Engineer: This site on a putative superoxide reductase from Bacteroidota offers nonpolar side chains on its strands, with charged loops alongside. How does a nanobody cover the greasy surface while satisfying its polar neighbours?

The target is: MPRVFKAIEIEKEEKEIKRDYLDRHMPHVICPDEVKRGEKFAVKVKLGDEYPHPDDHDHYISLIQLWNRETLLAEARYTAGVYGTLPSHVEIDFYIVAPDVSMNLSAMSVCTKHGLWQSEDRAVKVI

The starting nanobody is: QVQLVETGGGLVQAGGSLRLSCAASGNISGINVTGWYRQAPGKQRELVAAIFVTGTTIYADSVQGRFTISRDNAKNAVYLQMNSLTPEDTAVYFCNAVRFNFSKKPPMTQYWGQGTQVTVSS

Analyst: All structures and binding outcomes here are computed, not measured. Numbering runs sequentially along each chain and follows no antibody scheme. Each step modifies the current lead, which only a predicted improvement replaces.

Engineer: Is N101->D, in the binder's CDR3, likely to hurt the interaction?

Analyst: No, predicted binding stays about the same. Neither side chain keeps in contact with the target. The pose shifts and some packing on target L116 and W67 goes, at no clear cost.

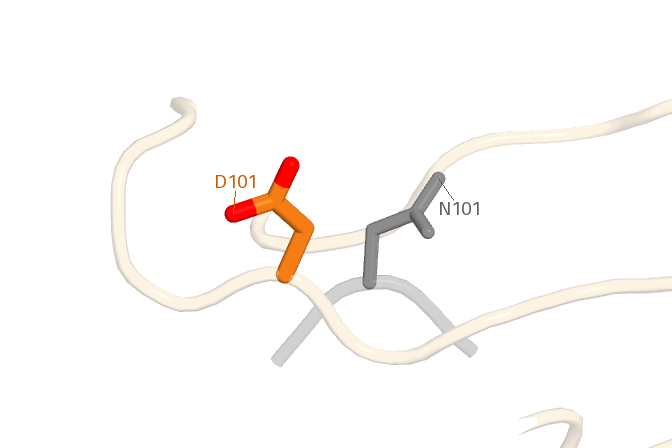
N101->D, with the old side chain gray and the new orange; target residues, blue in close-ups, are too distant to appear. Throughout, dashed lines are the polar contacts of just the one model drawn; the text follows the consensus of the predictions, so the two can differ.

Engineer: Do S103->F and T109->N in CDR3 make a stronger or weaker binder?

Analyst: A weaker one, as modelled. Binder S103 hydrogen-bonds to target N104 and D121, while binder T109 has no steady partner. Losing the serine hydroxyl may matter, but the variant cannot be placed reliably, and neither substitution is isolated.

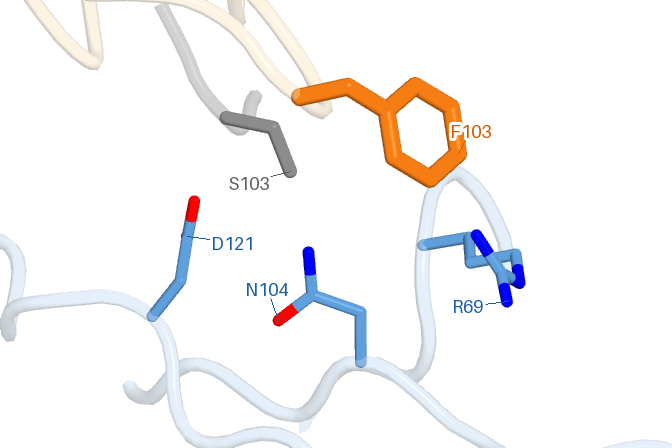
S103->F with target R69, N104 and D121.

Engineer: Is T56->A in CDR2, with K104->R in CDR3, better, worse or the same?

Analyst: Far worse, by prediction. Binder T56 packs against and hydrogen-bonds to target E75, whereas binder K104 only grazes target D121. Alanine cannot make that side-chain bond, a plausible cause, though the new pose is uncertain and arginine may contribute.

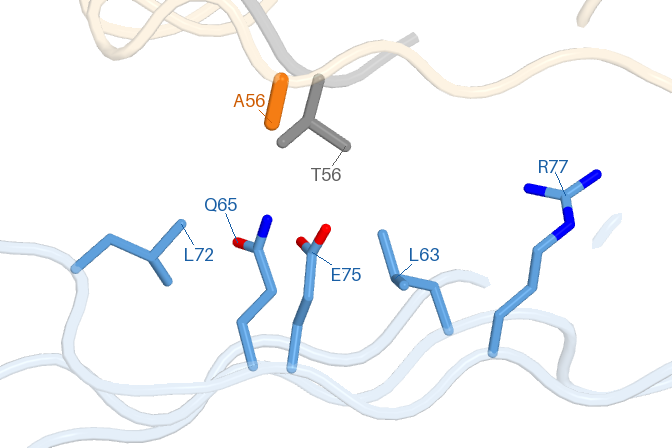
T56->A with target Q65, L72 and E75.

Engineer: True or false: F100->M in CDR3 weakens binding.

Analyst: False; predicted binding improves, and this becomes the current lead. Methionine keeps the phenylalanine's contacts with target W67 and M108, and trades target L116 for Q118 as the pose shifts. A flexible nonpolar chain may fit here better than a rigid ring.

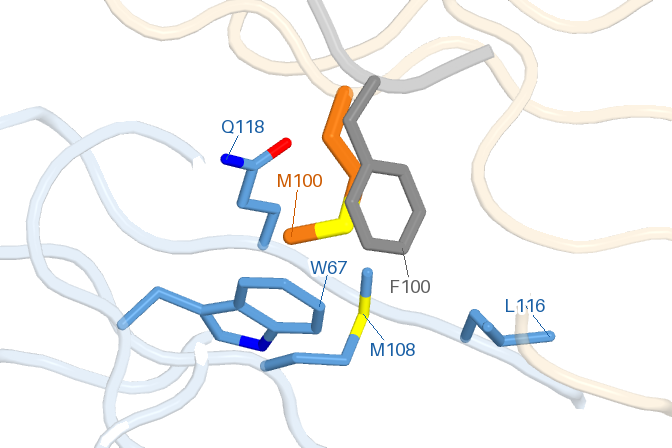
F100->M with target W67, M108, L116 and Q118.

Engineer: Is V33->M in CDR1 predicted to be an improvement?

Analyst: No, a large setback. Both residues rest on target L116, but binder framework L47 loses its backbone hydrogen bond with target K113. Replacing the compact, branched valine may disturb how the framework sits.

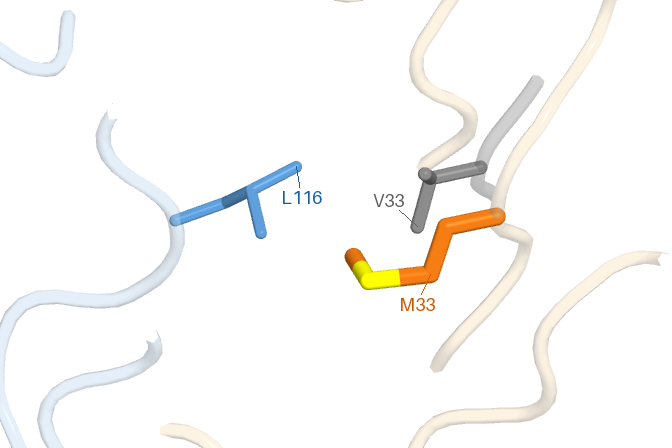
V33->M with target L116.

Engineer: Are I58->F in CDR2 and P107->E in CDR3 likely to hurt?

Analyst: Yes, predicted binding falls sharply. In the current lead, I58 meets target V110 and P107 meets target Q118. The variant has no dependable pose, so added bulk, added charge and lost proline rigidity all remain possible causes.

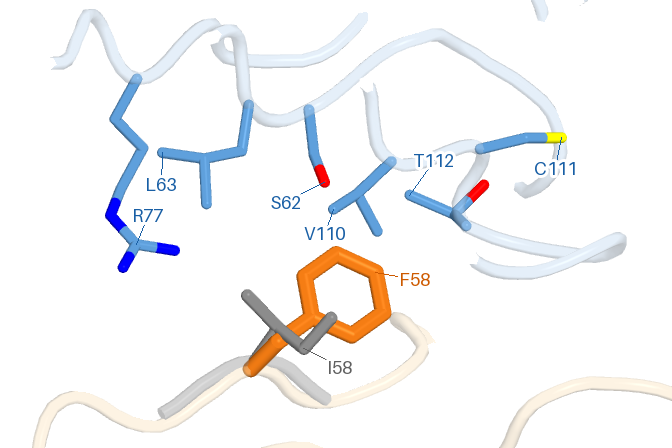
I58->F, overlaid on the earlier pose, with target L63, R77 and V110.

Engineer: Stronger or weaker with T54->F in CDR2?

Analyst: Weaker, in the prediction. Threonine touches target L72; phenylalanine also reaches target W67 and T71, and binder M108 gains packing too. The contacts do not explain the decline.

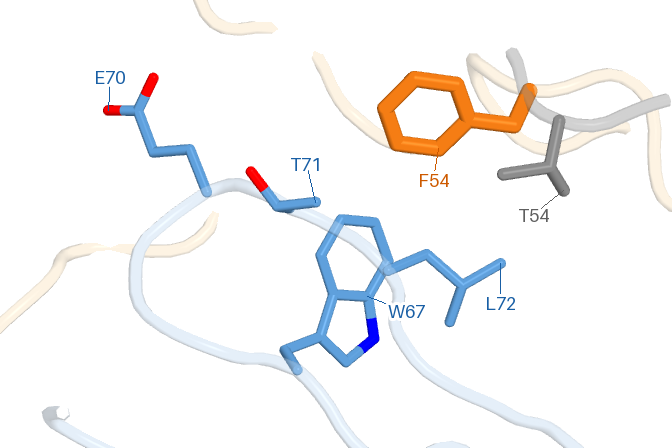
T54->F with target W67, T71 and L72.

Engineer: Is M108->Y in the binder's CDR3 better, worse or the same?

Analyst: Far worse, as computed. Methionine lies against target L116, while tyrosine only skims target V4, I8 and Q118. The ring seems to fit poorly, as the pose shifts. Binder L47 and I58 pick up target L116, but binder Y37 leaves target G115, and backbone hydrogen bonds to target K113 and D121 disappear.

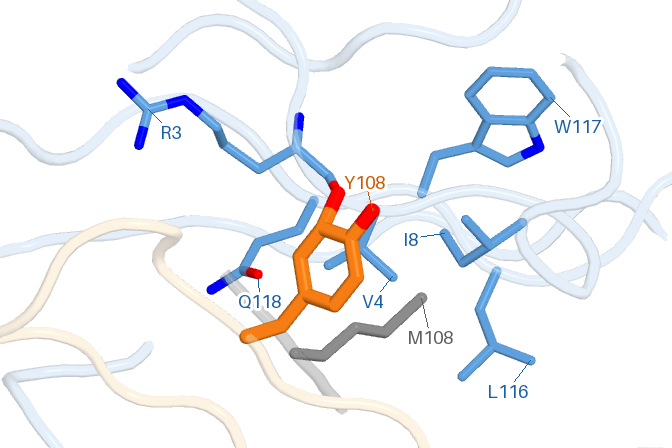
Binder M108->Y with target V4, I8, L116 and Q118.

Engineer: True or false: with F102->D in CDR3, the nanobody binds less well.

Analyst: True, by prediction. Phenylalanine lies against target R69 and E70; aspartate scarcely reaches target N104 and D121. Charged residues have carbon stems that a ring can cover, and aspartate probably sacrifices that while bringing negative charge near the target's acids.

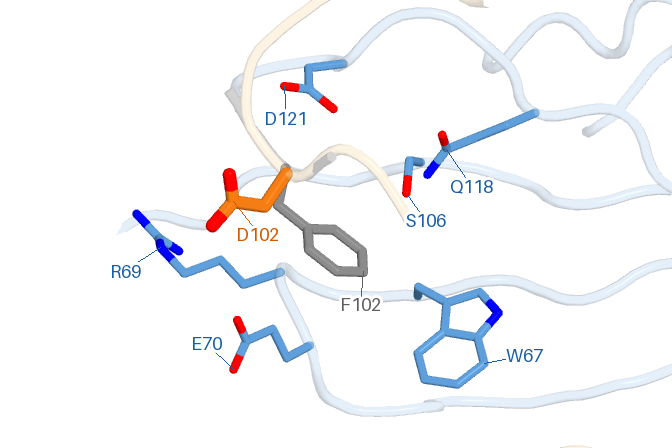
F102->D with target R69, E70 and D121.

Engineer: Are F52->W in CDR2 and K104->G in CDR3 an improvement?

Analyst: Yes, a predicted improvement, and both carry forward. Tryptophan retains packing on target L63, Q65, M108, V110 and L116, adds W67, and hydrogen-bonds to Q65. Glycine makes a backbone hydrogen bond to target D121, which lysine only grazed, while binder S103 loses its own. Either substitution could be responsible.

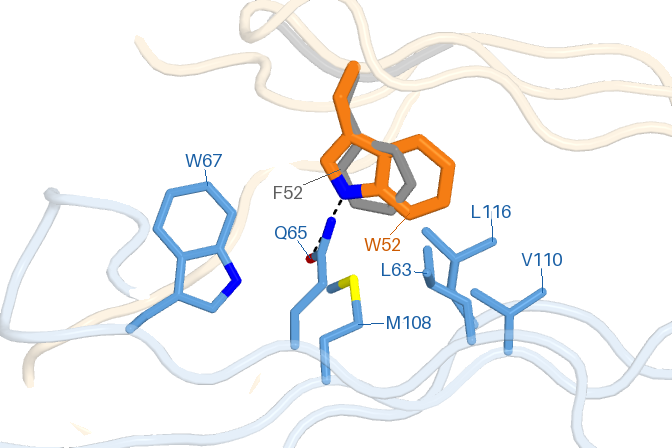
F52->W with target L63, Q65, W67, M108, V110 and L116.

Engineer: Is I58->V in CDR2 likely to hurt?

Analyst: No, it is predicted to help, and it joins the current lead. Isoleucine touches target L63 at this point; valine touches both L63 and V110. Binder framework E46 and L47 gain contacts with target K113 and T112 respectively, suggesting that the shorter side chain lets the nanobody settle closer.

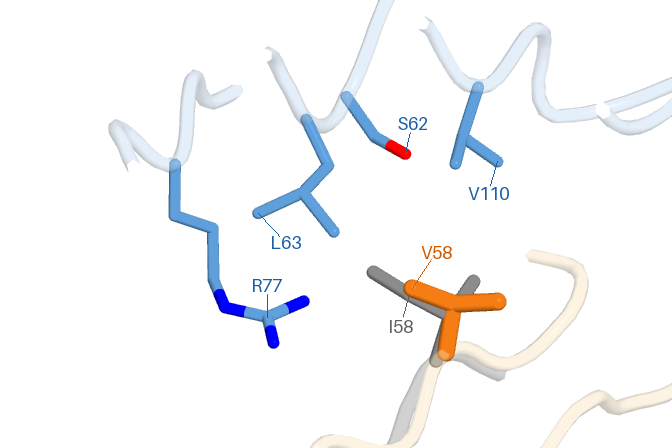
I58->V with target L63 and V110.

Engineer: Do F102->Q and K105->Q in CDR3 give a stronger or weaker binder?

Analyst: A weaker one, as modelled. Binder F102 covers target W67, R69 and E70 and makes a backbone hydrogen bond to N104; glutamine keeps only E70. Binder K105's salt bridge to target E120 also goes, as does binder N101's bond to target Q118. A new hydrogen bond from binder Y37 to target L116's backbone apparently cannot compensate. The two substitutions' effects cannot be separated.

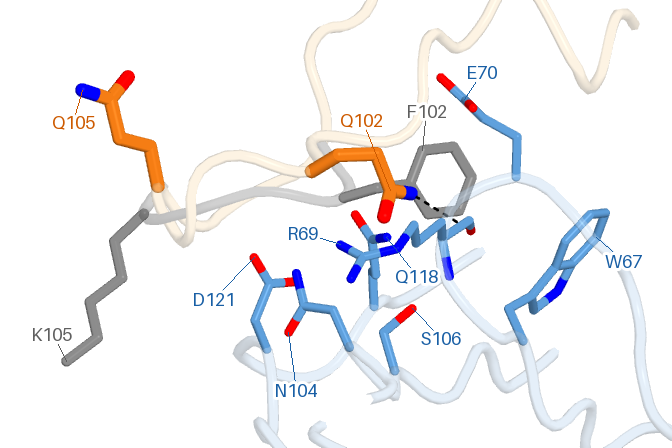
F102->Q and K105->Q with target W67, R69, E70 and N104.

Engineer: On the current lead, is N101->D better, worse or the same?

Analyst: Predicted worse this time. Binder N101 now makes a backbone hydrogen bond to target Q118; aspartate loses it and just brushes target D121. The substitution probably costs more because there is now a contact to disrupt.

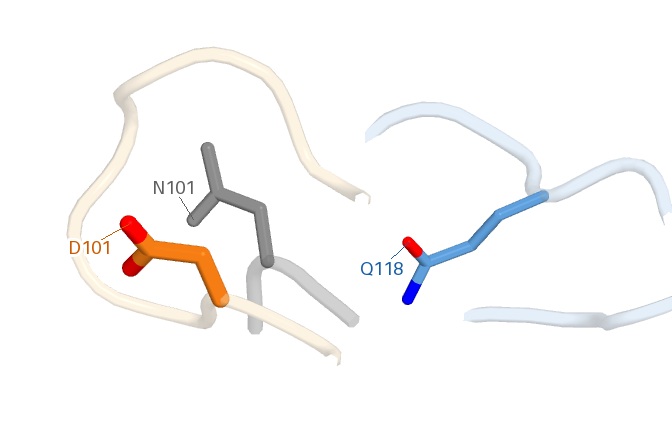
N101->D with target Q118.

Engineer: True or false: the reversal W52->F weakens binding.

Analyst: False; expected binding is about equal, so W52 stays. Phenylalanine gives up target W67 and the Q65 hydrogen bond but keeps the other packing, while binder P107 leaves target Q118. Tryptophan's extras look dispensable, hinting that binder G104 contributed to the earlier gain.

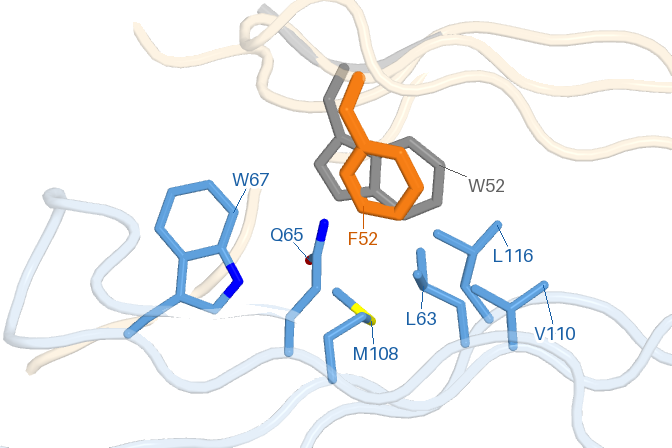
W52->F with target L63, Q65, W67 and V110.

Engineer: Is V98->A in CDR3 an improvement?

Analyst: No, the prediction is roughly level. Valine hardly reaches target L116 and alanine has no lasting contact, so there seems little to lose.

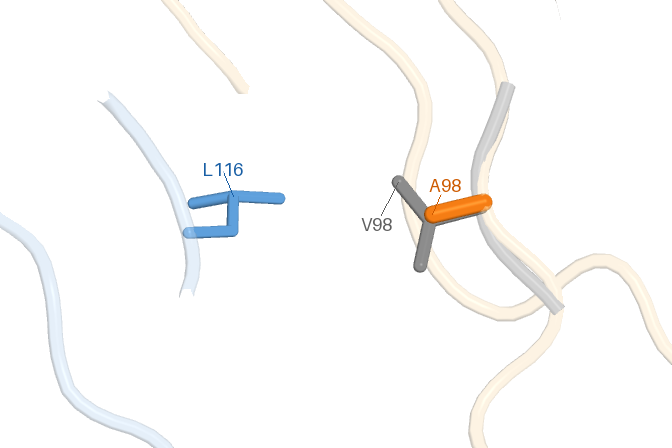
V98->A with target L116.

Engineer: Are V33->W in CDR1 and N101->Q in CDR3 likely to hurt?

Analyst: Yes, predicted binding drops. Tryptophan touches target V110 as well as L116, and glutamine preserves the backbone bond to target Q118. However, binder W52 loses its hydrogen bond to target Q65, and binder T56 and M100 lose packing on target E75 and Q118. Crowding by tryptophan is plausible, but it is not tested alone.

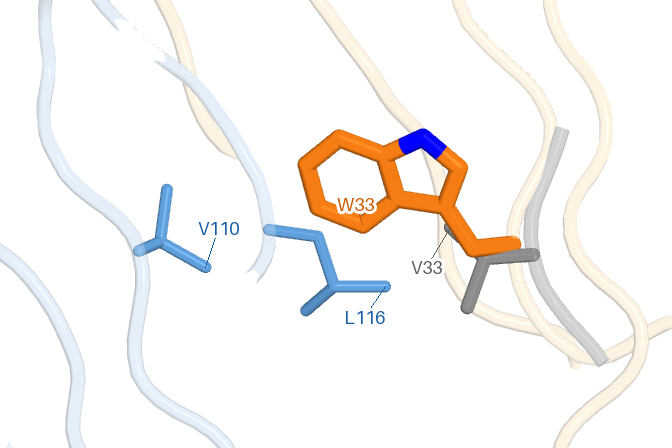
V33->W with target V110 and L116.

Engineer: Stronger or weaker with V33->I?

Analyst: Neither; modelled binding is comparable, and valine stays. Isoleucine keeps target L116, though binder W52 loses target M108. Its valine-like branching may explain why it is tolerated where methionine is not.

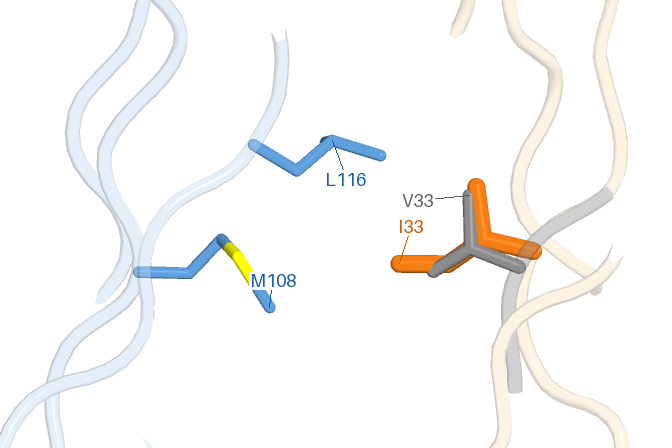
V33->I with target M108 and L116.

Engineer: Is S103->P in CDR3 better, worse or the same?

Analyst: Far worse, by prediction. Serine by now only brushes target N104 and D121. Proline packs against N104, and binder D61 gains a hydrogen bond to target H57, but binder F102 loses target W67 and its backbone bond to N104, and binder E46 leaves target K113. Proline's constrained backbone probably distorts the loop.

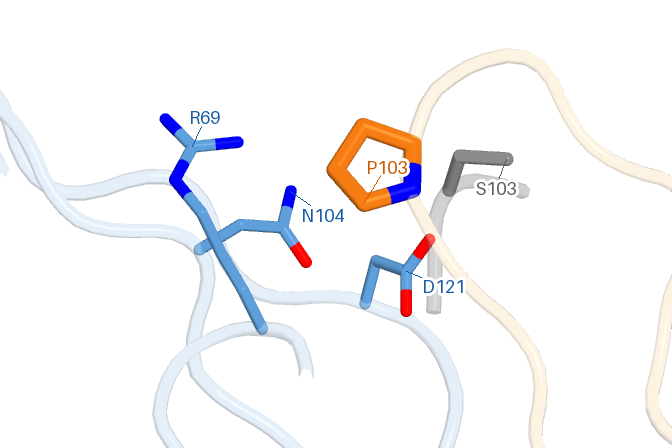
S103->P with target R69, N104 and D121.

Engineer: Which design comes out best overall?

Analyst: The one carrying F52->W, I58->V, F100->M and K104->G. It is predicted to bind far better than the start, with a confidently modelled interface.

Its sequence is: QVQLVETGGGLVQAGGSLRLSCAASGNISGINVTGWYRQAPGKQRELVAAIWVTGTTVYADSVQGRFTISRDNAKNAVYLQMNSLTPEDTAVYFCNAVRMNFSGKPPMTQYWGQGTQVTVSS

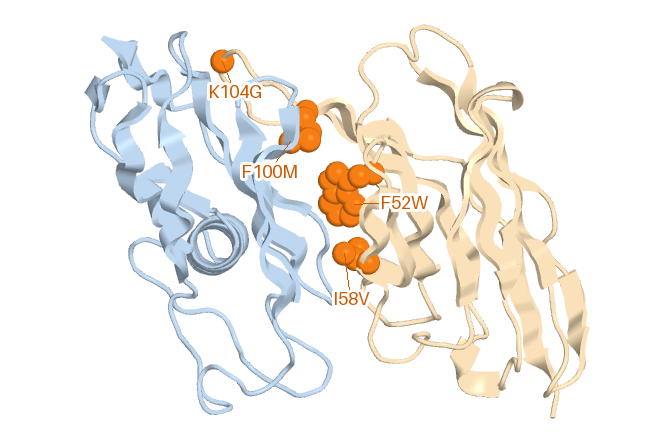
The final complex, with the target pale blue, the binder pale orange and side chains that differ from the start as orange spheres.

Engineer: What does this target want from a binder?

Analyst: The predictions favor nonpolar side chains of matching size across the strands. Binder position 52 takes tryptophan or phenylalanine over target L63, V110 and L116. Valine suits binder 58, methionine suits binder 100 beside target W67, and target L116 is best met by valine or isoleucine at binder 33 and methionine at binder 108.

Around that core, they favor binder F102 against target W67, R69 and E70, and designs that retain the polar links: binder T56 to target E75, binder K105 to target E120, and backbone bonds from binder L47 and N101 to target K113 and Q118.

On the binder, they argue against methionine at 33, phenylalanine at 54, tyrosine at 108, aspartate at 101 or 102, and proline at 103. A larger side chain can add contacts and still lower predicted binding, so each substitution needs judging by its effect on the whole interface.